The target is a TF-B3 domain-containing protein from Rosaceae.

Target sequence: MERCEKELSPSDVNQRLAVTKGMLEFLPPIDPEHDVPVRVLDEMGKVYVFYLSCRQGKHRKPVFQSKQWRVFVKERGIAAGDVIYLWAEENAFHQTQYRIALLKMLFS

Starting nanobody, numbered sequentially along the chain: QVQLVESGGGLVQAGGSLRLSCAASGRNFKVHEMGWYRQAPGKQRELVAAIRSGDRTYYGDFVKGRFTISRGNAKNTVYLQMNSLSVEDTAVYYCAAPAVIFGSDGSSSLSPDIYWGQGTQVTVSS

Modelled complex:
């Protein structure tokens, strides 16, 4: 199973997570009418629910919406330059289909 | 597991030079950054230097151009060249590496963490 790695930009830390093309290969399909919940289990054993959406408009890019994403950022102390990993992995106990992991960098 | 092995510490006269080295080894891992921290007695550990992918380097303010971090020829090996040493540089120097260990056998586990060496003593005498 391939894992998507992303070095986080200032926008990814201060606003929303821009979802990469690699992530879209295993995330649920975008729904033009509804935000799609994405249940993730982090390496600390905590469950987060992010909402996948694609804003309507000319240069639409899929994101994890700010409200839920920033809870994770705040709780984990994430800074720009830190790295996340996102991949598919079922966990029946937590009822999650995805995993997220954080690597804090020395100088960030 | 990831192991960091440092070498190159010792006793040196003020104004002198030392070169520290650190190598990371293990199975199924990726190192994102390697660097050096130091800790003098009674003080907090402080960043000396770090090097990332793409050879981006960072230095603590106190370094003032005296130290240089570089990659070695061997994979996951870095050096810290320390010049113009003074007694204020006396400390234990620790190698540190943010790294990820991948699951090997059908577990998709990631184990991201900062790995630390045992430390090497640098003592600068006047």
């Amino acid at each position: 199973m391939e894992r998507c790695e992303k070095e986080l930009s200032p926008s990814d830390v201060n606003q929303r997570l821009a979802v990469t093309k690699g992530m879209l290969e295993f995330l649920p399909p975008i729904d033009p009418e509804h935000d799609v919940p994405v249940r993730v289990l982090d390496e600390m054993g905590k469950v987060y629910v992010f909402y996948l959406s694609c804003r309507q408009g000319k240069h639409r890019k899929p994101v994890f919406q700010s409200k839920q994403w920033r809870v994770f950022v705040k709780e984990r102390g994430i800074a720009a330059g830190d790295v996340i990993y996102l991949w598919a992995e079922e966990n029946a106990f937590h009822q999650t289909q995805y995993r997220i992991a954080l690597l804090k960098m020395l100088f960030s | 597991q990831v192991q960091l092995v440092e070498s190159g510490g010792g006793l040196v006269q003020a104004g002198g030079s030392l070169r520290l080295s650190c190598a990371a080894s293990g199975r199924n891992f990726k190192v994102h950054e390697m660097g050096w921290y130091r800790q003098a007695p009674g003080k907090q550990r402080e960043l000396v230097a770090a090097i990332r992918s793409g050879d981006r380097t960072y230095y603590g303010d106190f370094v003032k151009g005296r130290f240089t971090i570089s990659r070695g020829n061997a994979k996951n090996t870095v050096y810290l060249q320390m010049n113009s040493l003074s007694v204020e540089d006396t400390a234990v120097y620790y190698c540190a590496a943010p790294a990820v260990i991948f699951g090997s056998d059908g577990s998709s586990s990631l184990s991201p963490d900062i790995y630390w060496g045992q430390g090497t003593q640098v003592t600068v005498s006047s």

All structures and substitution effects here are inferred from a model's predictions of the interface, not measured.

What does P98N/P112T do to the starting nanobody, the first template?

Prediction: Computed binding goes down sharply. In the template, both CDR3 prolines rest on a hydrophobic stretch of the target, P98 against L103, M105 and L106, and P112 against A101, L102 and L103. The model cannot place the mutant reliably, perhaps because polar side chains suit this surface poorly and the loop loses rigidity.

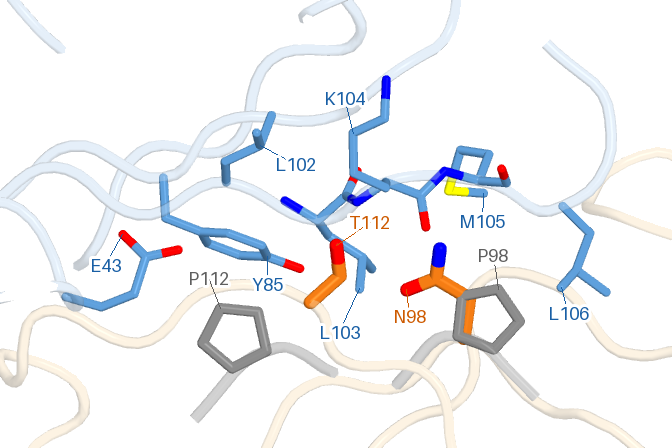
P98N/P112T laid onto the template's pose near target L102 to L106, with old side chains gray, new ones orange and target residues blue. Dashes in these pictures mark polar contacts in a single prediction; the text goes by what most predictions agree on, which may be fewer bonds.

How does G35R/G103R fare?

Prediction: This mutant is far less likely to bind, by the model, and has no dependable pose. Binder G35 grazes target L106, while binder G103 makes no lasting contact. Arginine at 35 may crowd L106, though either substitution could be responsible.

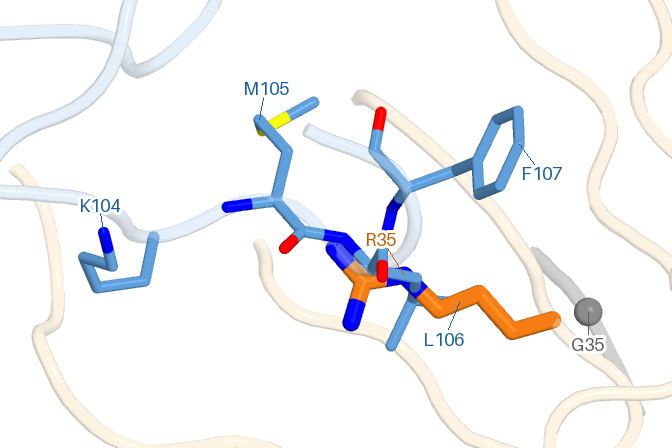
G35R overlaid on the template's pose beside target K104 to F107.

What follows from V31I/Y58R?

Prediction: Computed binding goes up, and the mutant becomes the template. Binder residue 31 has no steady contact either way, and R58 lies against target F107 as the tyrosine does. Nearby, binder R52 trades its salt bridge with target E7 and its hydrogen bond to the G81 backbone for a bond to the F107 backbone. That may secure the target's tail, but neither substitution can be credited alone.

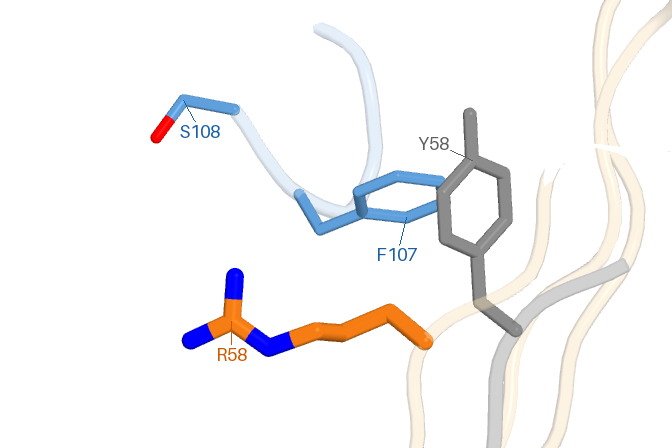
Y58R beside target F107 and S108.

What happens with P98L/A99V?

Prediction: The pair is computed to be strongly unfavorable. Binder P98 sits against target L103, M105 and L106, while binder A99 only brushes L103. Both replacements are hydrophobic, yet no reliable complex emerges, suggesting that size or backbone shape matters here too.

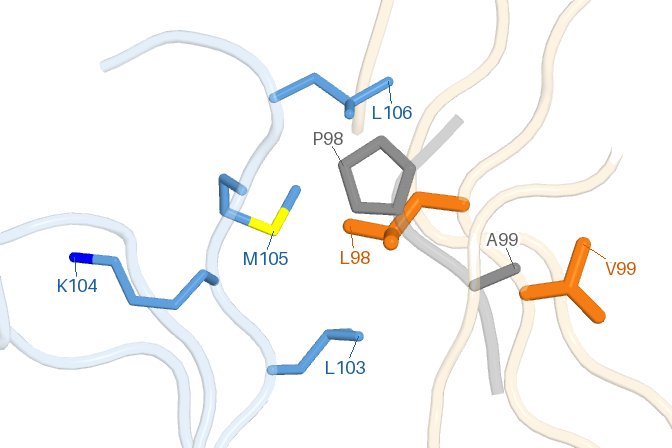
P98L/A99V near target L103 to L106.

How does P98N/P112T behave on the current template?

Prediction: Computed binding goes down, although this time the model can place the nanobody. N98 keeps target L103 and hydrogen-bonds to the K104 backbone, but lets go of M105 and L106. T112 holds only L103. Binder A50 and A96 also lose target L106, and binder R52 swaps its F107 hydrogen bond for the E7 salt bridge. The new polar contacts apparently do not repay the lost packing.

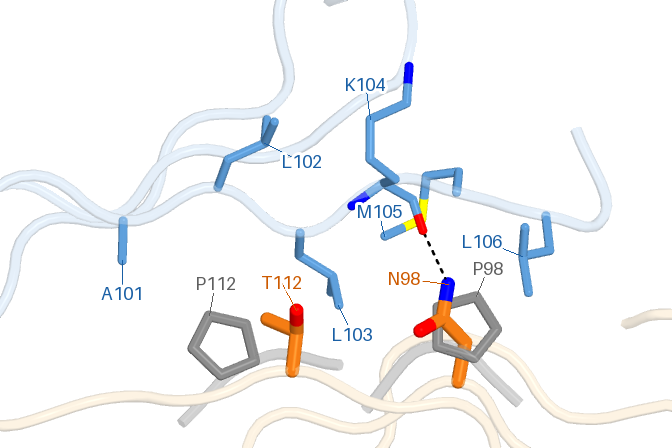
P98N/P112T along target A101 to L106.

What does G35N do by itself?

Prediction: By the model, the mutant is much less likely to bind, and its position is uncertain. Binder G35 lies just within reach of target L106. Asparagine is far smaller than the arginine tried earlier, so even a modest side chain may take up space that L106 needs.

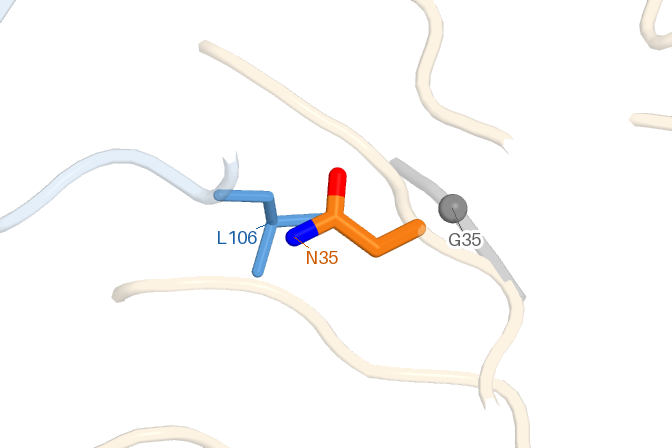
G35N superimposed on the template's pose next to target L106.

What is the effect of R52I/R56I in CDR2?

Prediction: Computed binding falls steeply, leaving no trustworthy pose. In the template, R52 lies against target M105 and F107 and bonds to the F107 backbone, while R56 forms a salt bridge with target E7. Isoleucine can make neither polar interaction, which may explain the drop.

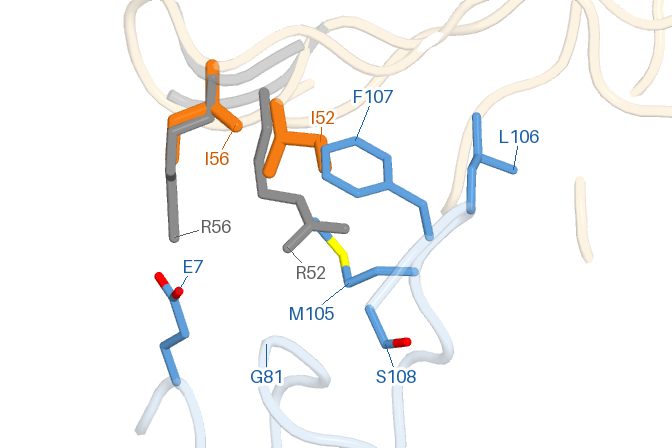
R52I/R56I laid onto the template's pose near target E7, M105 and F107.

How does H32F/P98L compare with the template?

Prediction: It is computed to be highly unfavorable, with no settled complex. Binder H32 touches target E5, V83, L103 and M105 and hydrogen-bonds to Y85. Phenylalanine keeps a ring but cannot form that bond. Since P98L also appears in an earlier unfavorable pair, the cost of H32F itself is unclear.

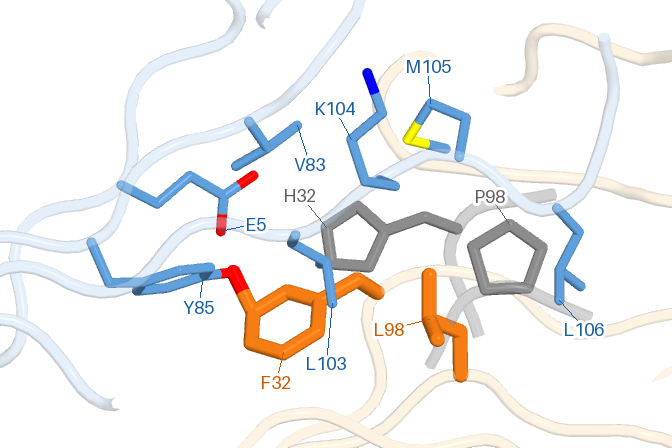
H32F/P98L among target E5, V83, Y85, L103 and M105.

What about R52L alone?

Prediction: Computed binding is essentially unchanged, and the template keeps R52. Leucine still meets target F107 but gives up M105 and the backbone hydrogen bond. Binder E33, Y37 and L47 gain contacts with F107, while E33 and A50 lose packing on L106 and R58 loses F107. Arginine thus seems dispensable at 52, so the R52I/R56I result may reflect the loss of R56 or a poor fit of isoleucine.

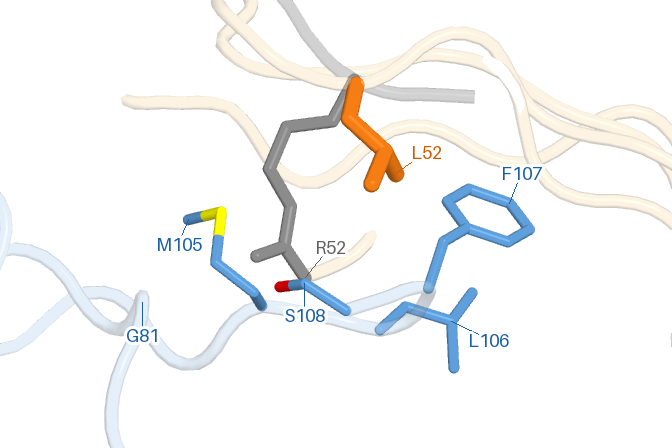
R52L beside target G81, M105 and F107.

Where does P98Y/D113I lead?

Prediction: The mutant is far less likely to bind, by the model, which finds no convincing arrangement. Binder D113 only skims target L103, whereas P98 fits against L103, M105 and L106. A bulky tyrosine plausibly disrupts that fit, though D113I may contribute.

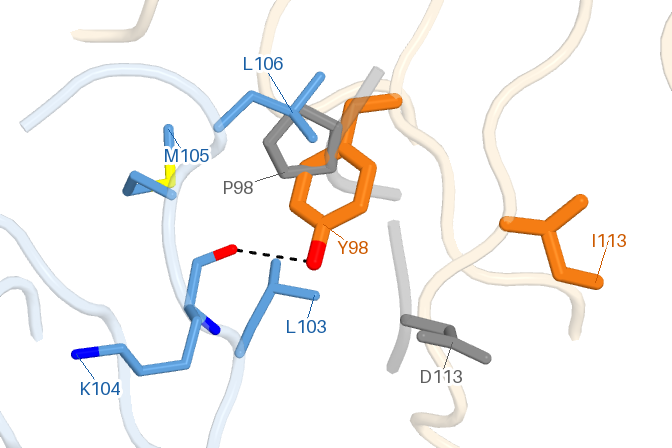
P98Y/D113I near target L103 to L106.

What comes of L110I/I114V?

Prediction: The pair is computed to be favorable and joins the template. I110 keeps the leucine's contacts with target R3 and Y85 and adds W87, while the shorter V114 eases away from target L106. Binder H32 and F102 gain packing on Y85, and binder S108 gains a hydrogen bond to W87. A closer fit around these two aromatic residues may be the reason, though the substitutions are not separated.

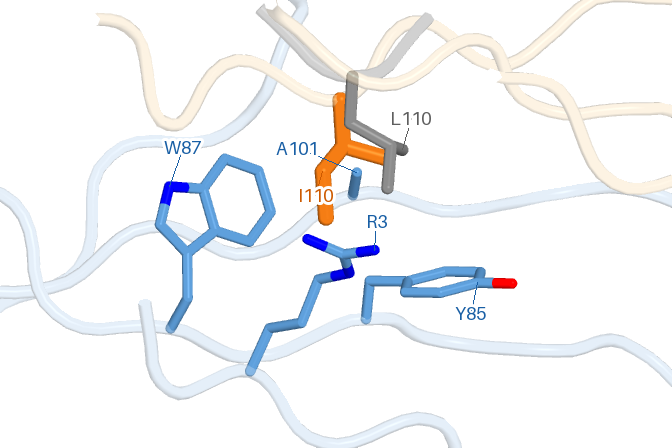
L110I beside target R3, Y85 and W87.

How does the model respond to T57M/F102Q?

Prediction: Computed binding goes down. Binder residue 57 hardly reaches target F107 in either form. Binder F102 lies on target R3 and Y85, but glutamine merely grazes R3. Binder H32 also loses its packing on Y85, and binder S108 its hydrogen bonds to W87. Removal of the aromatic ring is the likelier cause.

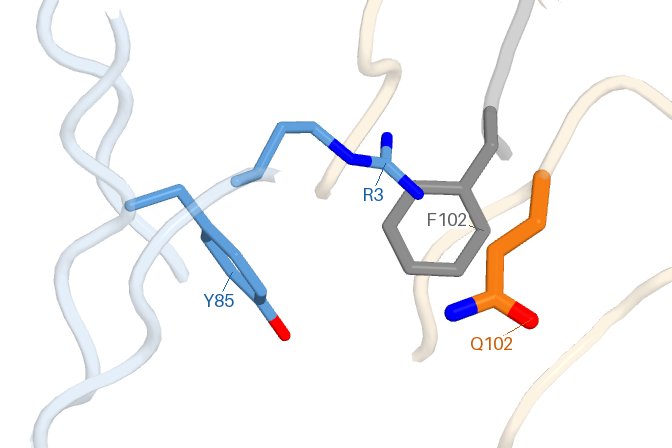
F102Q beside target R3 and Y85.

What does E33R do in CDR1?

Prediction: It is computed to be very unfavorable, and the nanobody can no longer be placed with confidence. Binder E33 lies along target M105, L106 and F107 and hydrogen-bonds to the L106 backbone. Arginine is longer, oppositely charged and a donor instead of an acceptor, so it probably cannot reproduce this grip.

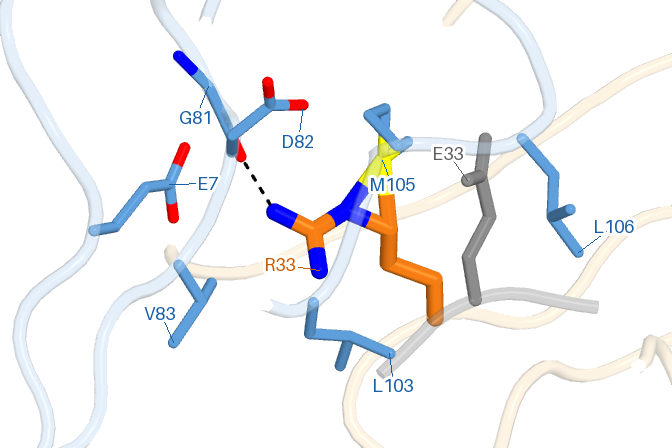
E33R near target E7, V83, M105 and L106.

And what does S109D do in CDR3?

Prediction: The mutant is more likely to bind, by the model, and becomes the template. Serine makes only glancing contact with target W87 and E89, whereas aspartate forms a salt bridge with target R99. As this is a lone substitution, the new charge pair is a likely explanation.

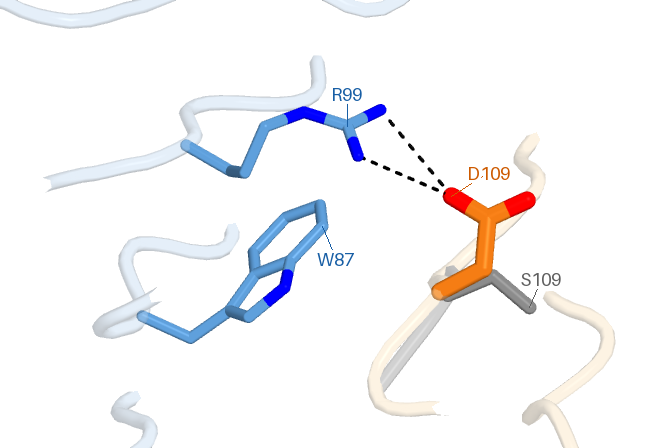
S109D beside target W87 and R99.

What results from I110L/P112V?

Prediction: Computed binding declines. L110 keeps target Y85 and W87 and adds R3, while V112 keeps target E43, L102 and L103 but loses A101. Binder S107 gains a backbone hydrogen bond to R3, but D109 leaves target R99 and sits near the like-charged E89. A shifted loop may be turning attraction into repulsion, through either substitution or both.

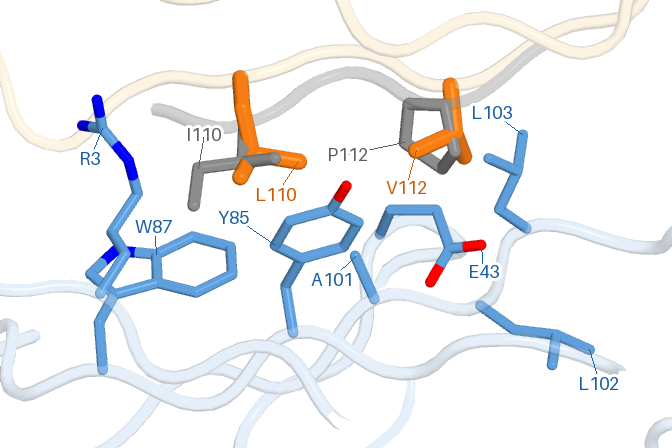
I110L/P112V among target R3, E43, Y85, W87 and A101 to L103.

How does G35R/F102E turn out?

Prediction: By the model, it is much less likely to bind, and no reliable pose remains. Arginine at 35 may again crowd target L106, and glutamate removes the ring that covers target R3 and Y85. Any attraction to R3 seems too little to compensate.

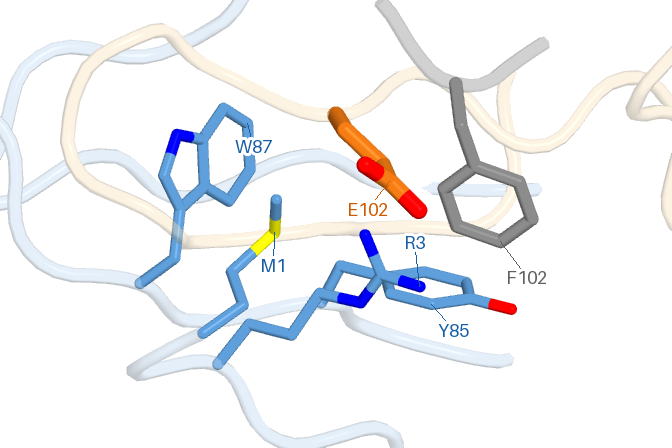
F102E overlaid on the template's pose near target M1, R3, Y85 and W87.

The best design overall carries V31I/Y58R/S109D/L110I/I114V and is far more likely to bind than the starting nanobody, by the model, with a confidently predicted interface.

Final sequence: QVQLVESGGGLVQAGGSLRLSCAASGRNFKIHEMGWYRQAPGKQRELVAAIRSGDRTRYGDFVKGRFTISRGNAKNTVYLQMNSLSVEDTAVYYCAAPAVIFGSDGSSDISPDVYWGQGTQVTVSS

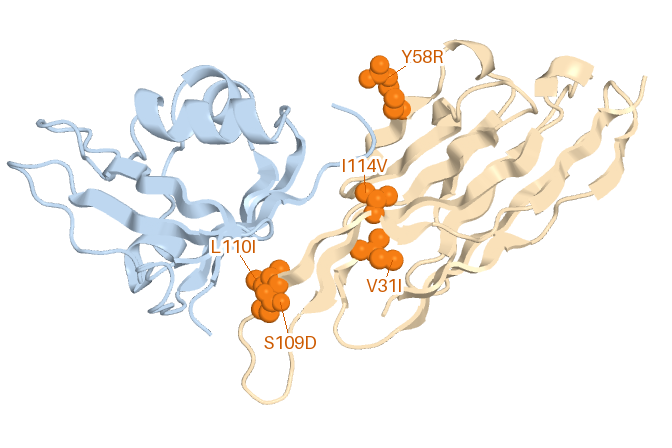
The whole final complex, with the target pale blue, the binder pale orange and side chains that differ from the start as orange spheres.

The predictions favor a binder that fits closely around the target's L103, M105, L106 and F107. On the binder, that means prolines at 98 and 112, a space-saving glycine at 35, and glutamate at 33 to bond with the target backbone. Position 52 accepts arginine or leucine against F107. Over the target's R3, Y85 and W87, the favored binder combination is a hydrogen-bonding H32, an aromatic F102 and a branched, hydrophobic I110. Complementary charges complete the interface, with binder K30, R56 and D109 paired to target E5, E7 and R99, respectively.

The predictions argue against adding a side chain at 35 or reversing the charge at 33. On the evidence of paired substitutions, they also disfavor replacing either proline, making 102 polar, or exchanging both R52 and R56 for isoleucine.